Researcher: The target is an archease domain-containing protein from Synergistales: MPWKELPHTADAGLEIEADSAEGLVLESAKALYSFMFGEFSDLKPDQEDTIKIESLDLLELFVSWLNELLYIYDVRERIFYPRDVSIDLQGMRLSVNGNLCIPPKPVRAIKAVTYGSAEITTKPTWRFRVYLDL

The starting design is a 69-residue minibinder: SERERKIERIRRRFRPKLEYDAARTAKKLRELLRKHGGGDREAFLAVLREYEERIERERRRTEEALAAV

Modelled complex:
């Protein structure tokens, strides 16, 4: 046969839902860590830290948030576990207080959280769909 | 090497963010031109200034990240 159907390759992706912007920040971090580490328990908090992010729109804010978590993992060999979220939706600024924790053993590596085909919507609930470069 | 892999991951995150910021900024400038024909110069310059500040911050942060590896 001169033609064949290309294999359908499902991109690795996350879809996160929450009742608020702050909830979406927290739930997206949990989703990312579940993907990277699988099931894990009892993180040991260490140093306190704050992550601040500025962006041009909601999509960039949330993609940057997740890439910041990957940066901390890669460079500081810790995971940032969020505790308190402050988000300014008018200025597109995010400030998150939390703790650095010793990471669990990873089950998957992520090169980047990407903008391609990513989507964020706010009604009826906050929903963020995003794809991962592995 | 492990260092080379960390550098690649940092660059893979930085470049798309720059491209996204540039595309969004271009879209904002086109909207201003369509709406006002360039007559709102202060709004136009404010968008450019904000973009330049964001690029410089991101460059500096990326340089710091690469230096830490």
């Amino acid at each position: 046969m001169p033609w064949k159907e290309l294999p359908h390759t499902a991109d690795a992706g996350l879809e996160i839902e929450a009742d608020s912007a702050e909830g979406l920040v927290l739930e997206s971090a949990k989703a990312l860590y579940s993907f990277m580490f699988g099931e894990f328990s009892d993180l040991k908090p260490d140093q306190e830290d704050t992550i601040k992010i500025e962006s041009l729109d909601l999509l960039e804010l949330f993609v940057s948030w997740l890439n910041e978590l990957l940066y901390i993992y890669d460079v500081r060999e810790r995971i940032f576990y969020p505790r308190d979220v402050s988000i300014d939706l008018q200025g597109m600024r995010l400030s998150v207080n939390g703790n650095l924790c010793i990471p669990p053993k990873p089950v998957r590596a992520i090169k980047a959280v990407t903008y391609g085909s990513a989507e964020i919507t706010t009604k009826p609930t906050w929903r963020f769909r995003v794809y991962l470069d592995l | 090497s492990e260092r080379e892999r960390k550098i690649e991951r940092i660059r893979r995150r930085f470049r798309p963010k720059l491209e996204y910021d540039a595309a969004r900024t271009a879209k904002k400038l086109r909207e201003l031109l369509r709406k006002h024909g360039g007559g709102d110069r202060e709004a136009f310059l404010a968008v450019l200034r904000e973009y330049e500040e964001r690029i410089e911050r991101e460059r500096r942060r990326t340089e710091e990240a690469l230096a830490a590896v």

How does it sit?

Modeller: Every structure and outcome here is a computed prediction, and none is a binding measurement. The binder's first helix supplies most of the interface, pairing Lys6, Arg13, Lys17 and Arg24 with the target's acidic Glu77, Asp74, Glu60 and Asp57, respectively. Its second helix reaches target Leu56, Glu68 and Tyr71. Each candidate is compared with the template, meaning the best design so far.

Researcher: What happens with arginine 13 to proline and lysine 28 to arginine, both in the first helix?

Modeller: The modelled interface deteriorates sharply. Arg13 lies against target Asn67, Leu70 and Ala112, forms a salt bridge with Asp74 and hydrogen bonds to the Lys111 backbone, whereas binder Lys28 only grazes target Leu56. The candidate cannot be placed reliably. Proline probably forfeits arginine's contacts and strains the helix, though the substitutions are not separated.

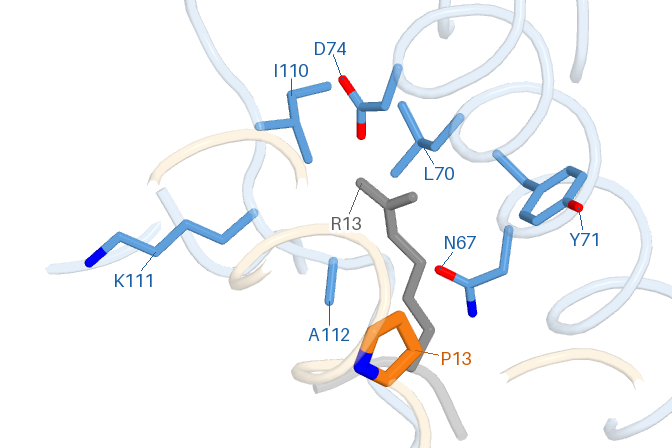
Arginine 13 to proline, with the old side chain gray, the new one orange, and target residues including Asn67, Leu70 and Asp74 blue. Throughout, dashed lines are the polar contacts of just the one model drawn; a bond that most other predictions lack is treated as absent in the text.

Researcher: And arginine 9 to asparagine with aspartate 21 to leucine, on the same helix?

Modeller: A predicted gain, and this becomes the template. Position 9 trades its salt bridge with target Asp74 for a hydrogen bond and meets target Lys111. Leu21 keeps the contact with target Leu56 while removing a negative charge near Glu60. That relief may help, but neither substitution can be credited alone. Elsewhere, target Glu60 switches partners from binder Lys17 to Arg54, and binder Pro16 loosens from target Tyr115.

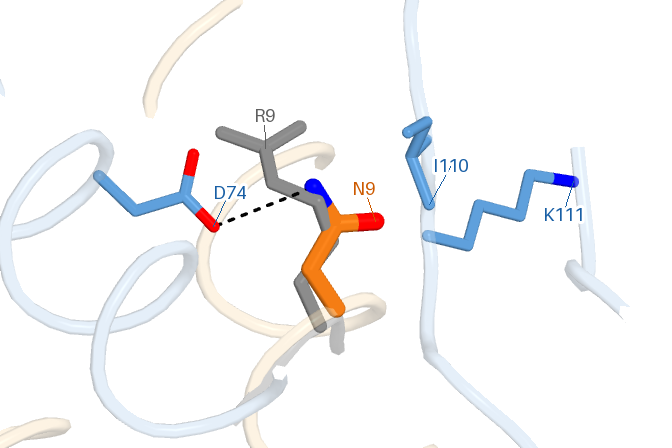
Arginine 9 to asparagine, beside target Asp74, Ile110 and Lys111.

Researcher: What about arginine 12 to glutamate with arginine 61 to isoleucine, one on each helix?

Modeller: That candidate is inferior by the score. Glu12 puts a like charge beside target Asp133, where arginine forms a salt bridge. Ile61 gives up both the pairing with target Glu68 and the contact with Tyr71. Either lost charge pair could be responsible.

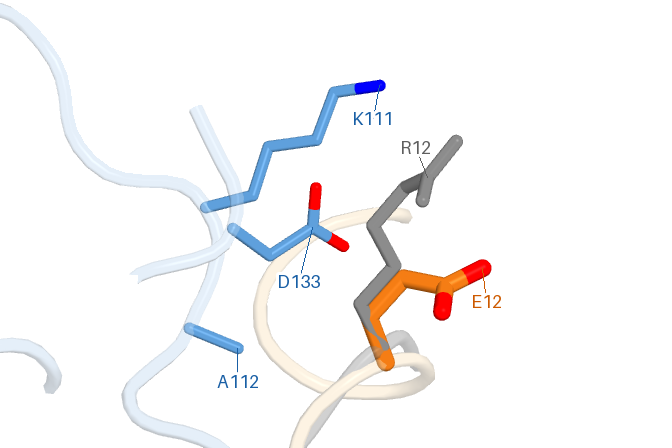
Arginine 12 to glutamate, beside target Lys111, Ala112 and Asp133.

Researcher: Arginine 13 to methionine, with alanine 65 to phenylalanine?

Modeller: The predicted loss is large, and no dependable binding arrangement emerges. Methionine is long but cannot reproduce arginine's salt bridge to target Asp74. Near the end of the second helix, Ala65 rests against target Tyr71, where phenylalanine might be too bulky. Both could contribute.

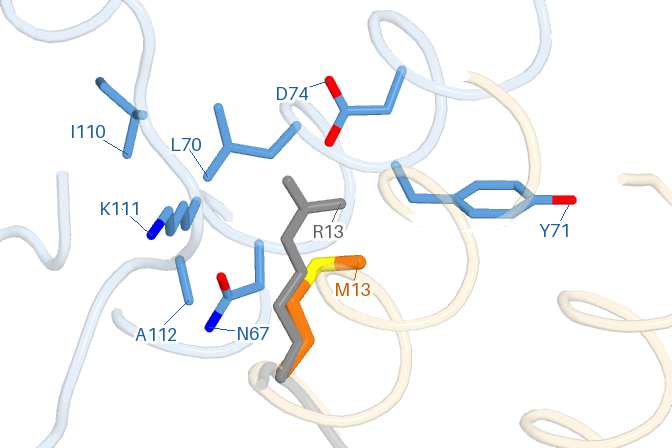
Arginine 13 to methionine, with target Asn67, Leu70, Asp74 and Ala112.

Researcher: How does proline 16 to leucine fare?

Modeller: The modelled interface improves, so Leu16 joins Asn9 and Leu21 in the template. Proline only brushes target Tyr115, while leucine settles against it. Leucine probably offers both a better hydrophobic fit and a more regular first helix. Binder Lys17 also recovers its salt bridge to target Glu60, although Asn9 loses its hydrogen bond to target Asp74.

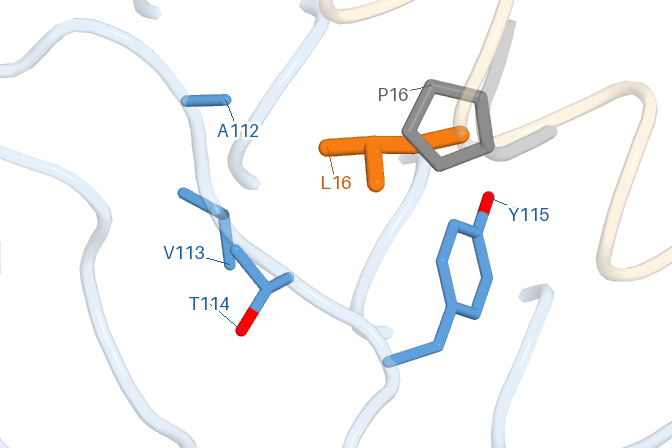
Proline 16 to leucine, beside the target stretch from Ala112 to Tyr115.

Researcher: And arginine 13 to aspartate with lysine 17 to tyrosine?

Modeller: Far inferior by the score, with no trustworthy placement of the binder. Aspartate would bring negative charge toward target Asp74. Tyrosine would remove Lys17's salt bridge to target Glu60 and perhaps its hydrogen bond to Ser64. Every replacement of Arg13 so far accompanies a large loss, which suggests it matters, though it never changes alone.

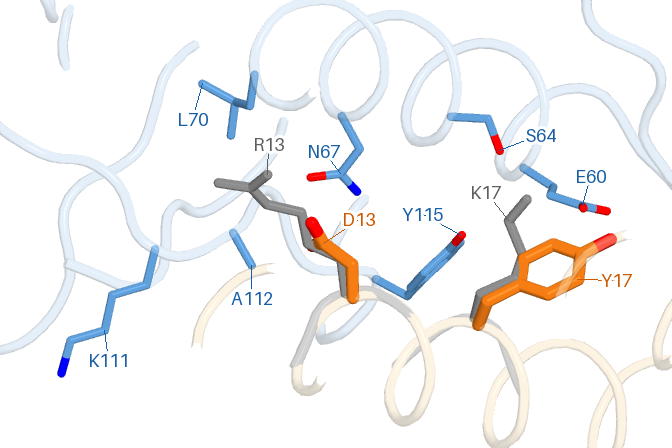
Arginine 13 to aspartate and lysine 17 to tyrosine, laid onto the template's pose near target Glu60, Ser64, Asn67 and Tyr115.

Researcher: What of arginine 12 to glutamate with arginine 34 to glutamate?

Modeller: Essentially no change, so the template stays. Glu12 loses the salt bridge to target Asp133 but still touches target Lys111, whose positive charge may compensate. Position 34 makes no lasting contact either way. This points toward Ile61 as the cause of the earlier loss, although the template differs.

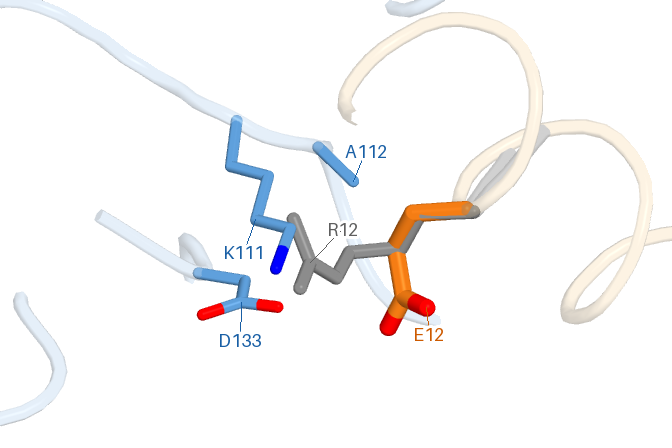
Arginine 12 to glutamate, with target Lys111, Ala112 and Asp133.

Researcher: Lysine 28 to valine, with glutamate 50 to tyrosine?

Modeller: The candidate is about level with the template. Valine drops a glancing contact with target Leu56, and Tyr50, on the second helix, leans on that leucine just as glutamate does. The aromatic ring brings no evident advantage in this pairing.

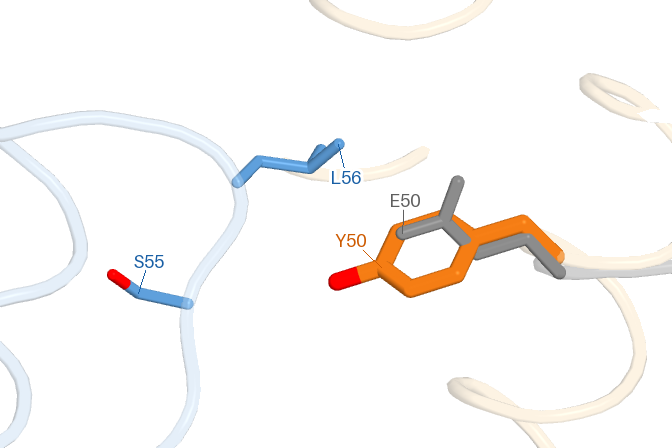
Glutamate 50 to tyrosine, beside target Ser55 and Leu56.

Researcher: And arginine 34 to glutamate by itself?

Modeller: The modelled interface holds steady. Neither side chain engages the target from this spot late in the first helix, which probably explains why reversing the charge is tolerated.

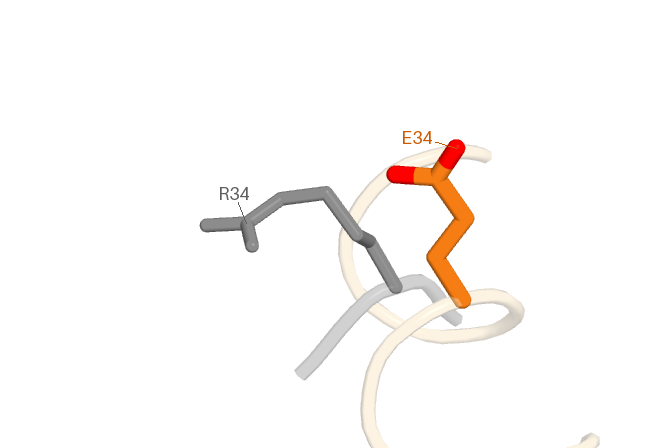
Arginine 34 to glutamate, with no target residue close enough to draw.

Researcher: What comes of lysine 6 to arginine with arginine 61 to lysine?

Modeller: Neither a predicted gain nor a loss. Arg6 keeps the salt bridge to target Glu77 and still touches Asp74, though without the hydrogen bond to its backbone. Lys61 preserves the pairing with target Glu68 and adds contact with Tyr71. Either positive side chain seems adequate at these sites.

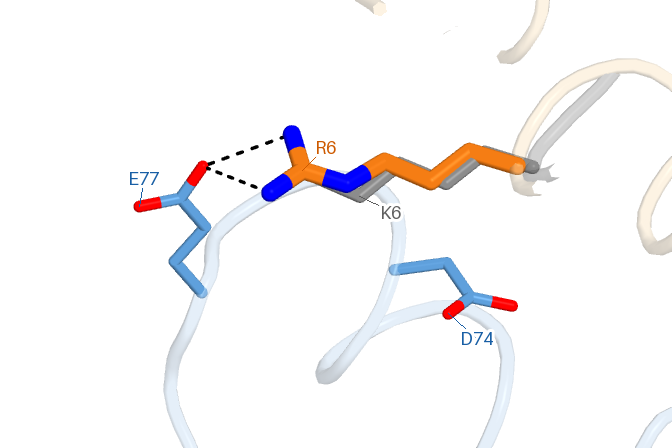
Lysine 6 to arginine, beside target Asp74 and Glu77.

Researcher: Lysine 17 to proline, with glutamate 50 to glutamine?

Modeller: The modelled interface deteriorates greatly. Pro17 still touches target Tyr115 but loses lysine's salt bridge to Glu60 and hydrogen bond to Ser64. Gln50 retains the contact with target Leu56, so proline is the likelier cause. Lacking a backbone amide hydrogen, it may also destabilize the middle of the helix.

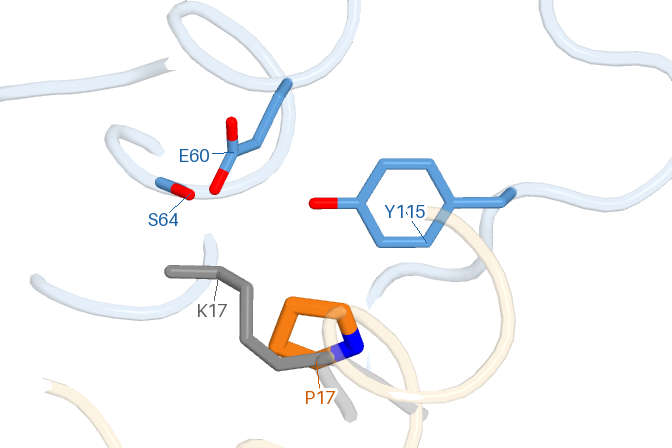
Lysine 17 to proline, beside target Glu60, Ser64 and Tyr115.

Researcher: How about arginine 12 to glutamate with arginine 54 to tyrosine?

Modeller: It is comparable to the template by the score. On the second helix, Tyr54 keeps arginine's contacts with target Ser55 and Leu56 and adds hydrogen bonds to target Glu60 and the Glu54 backbone. However, Glu12 again gives up the pairing with target Asp133, and binder Leu21 slips off target Leu56. These changes may offset each other.

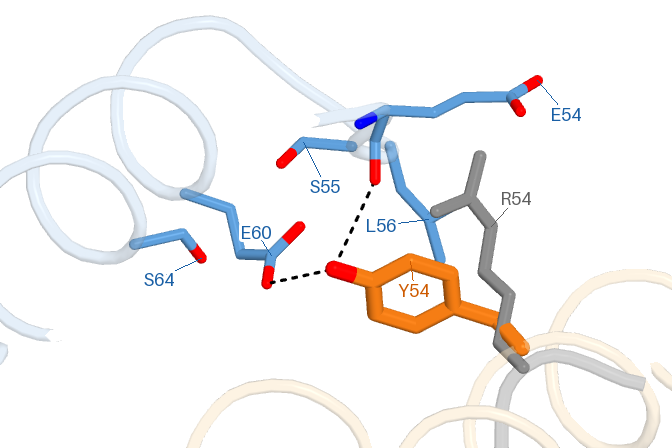
Arginine 54 to tyrosine, with target Glu54, Ser55, Leu56 and Glu60.

Researcher: And arginine 12 to glutamate with leucine 21 to isoleucine?

Modeller: The prediction hardly moves. Isoleucine covers target Leu56 as leucine does, and Glu12 stays against target Lys111 with no bridge to Asp133. Binder Lys17 also loses its salt bridge to target Glu60, suggesting that the loss seen with Pro17 involves more than that charge pair.

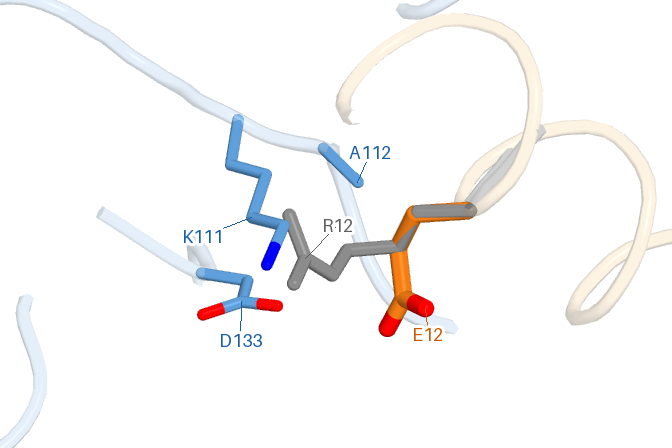
Arginine 12 to glutamate, near target Lys111, Ala112 and Asp133.

Researcher: What does isoleucine 7 to arginine do?

Modeller: It makes no appreciable difference. Although position 7 adjoins the interface residue Lys6 on the first helix, neither isoleucine nor arginine holds a contact with the target, so the added charge apparently finds no partner there.

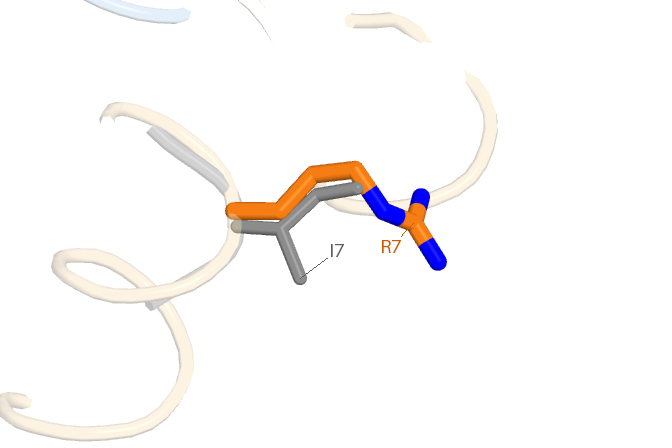
Isoleucine 7 to arginine, with no target residue near enough to show.

Researcher: Glutamate 52 to arginine?

Modeller: The modelled interface is much the same. This second-helix position has no persistent target contact with either charge. Simply making the binder more positive does not seem to help.

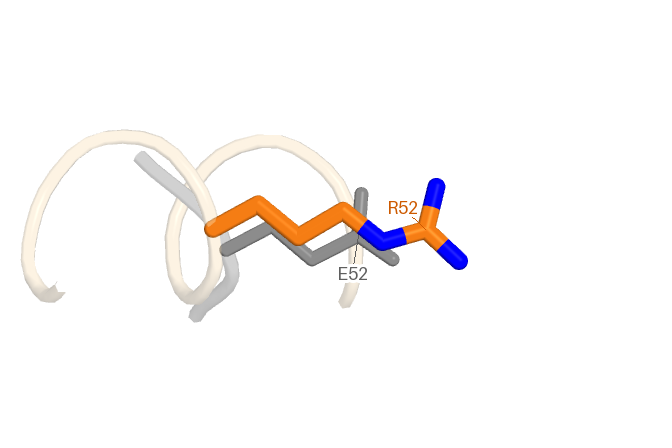
Glutamate 52 to arginine, with no target residue within drawing distance.

Researcher: And asparagine 9 to arginine with leucine 21 to glutamate?

Modeller: Roughly a tie, leaving the template in place. Arg9 keeps touching target Lys111 and restores the salt bridge to Asp74. Glu21 still lies against target Leu56 but returns a negative charge beside Glu60. The effects may cancel, or these positions may matter less once Leu16 is present; the contacts do not settle it.

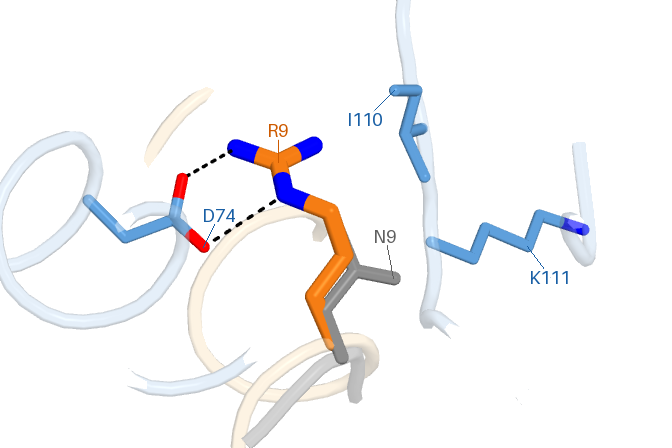
Asparagine 9 to arginine, beside target Asp74, Ile110 and Lys111.

Researcher: Which design comes out best overall?

Modeller: The one carrying arginine 9 to asparagine, proline 16 to leucine and aspartate 21 to leucine. It is far superior to the start by the score, and its interface is confidently predicted. Its sequence is: SERERKIENIRRRFRLKLEYLAARTAKKLRELLRKHGGGDREAFLAVLREYEERIERERRRTEEALAAV

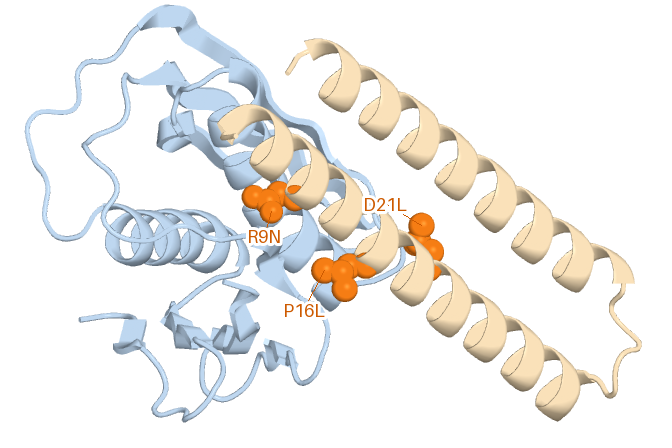
The whole final complex, with the target pale blue, the binder pale orange and side chains that differ from the start as orange spheres.

Researcher: So what does this target want from a binder?

Modeller: The predictions favor an unbroken helix presenting positive side chains to the target's acidic surface. Arg13 appears central, reaching target Asp74 and the Lys111 backbone, alongside binder Lys17 at target Glu60 and Ser64, though the evidence for both comes from paired substitutions. Lysine or arginine suits positions 6 and 61, opposite target Glu77 and Glu68. Binder Tyr20 and Arg24 hold target Asp57, but no candidate varies them.

Hydrophobic contact complements these charges. Leu16 against target Tyr115 is the only gain traced to a single substitution. Leucine or isoleucine at 21 fits target Leu56, although glutamate is tolerated alongside Arg9. Binder positions 12, 28, 50 and 54 appear permissive, and changing the charge at 7, 34 or 52 achieves little. The predictions argue against replacing Arg13, placing proline at 16 or 17 and, more tentatively, removing the positive charge at 61.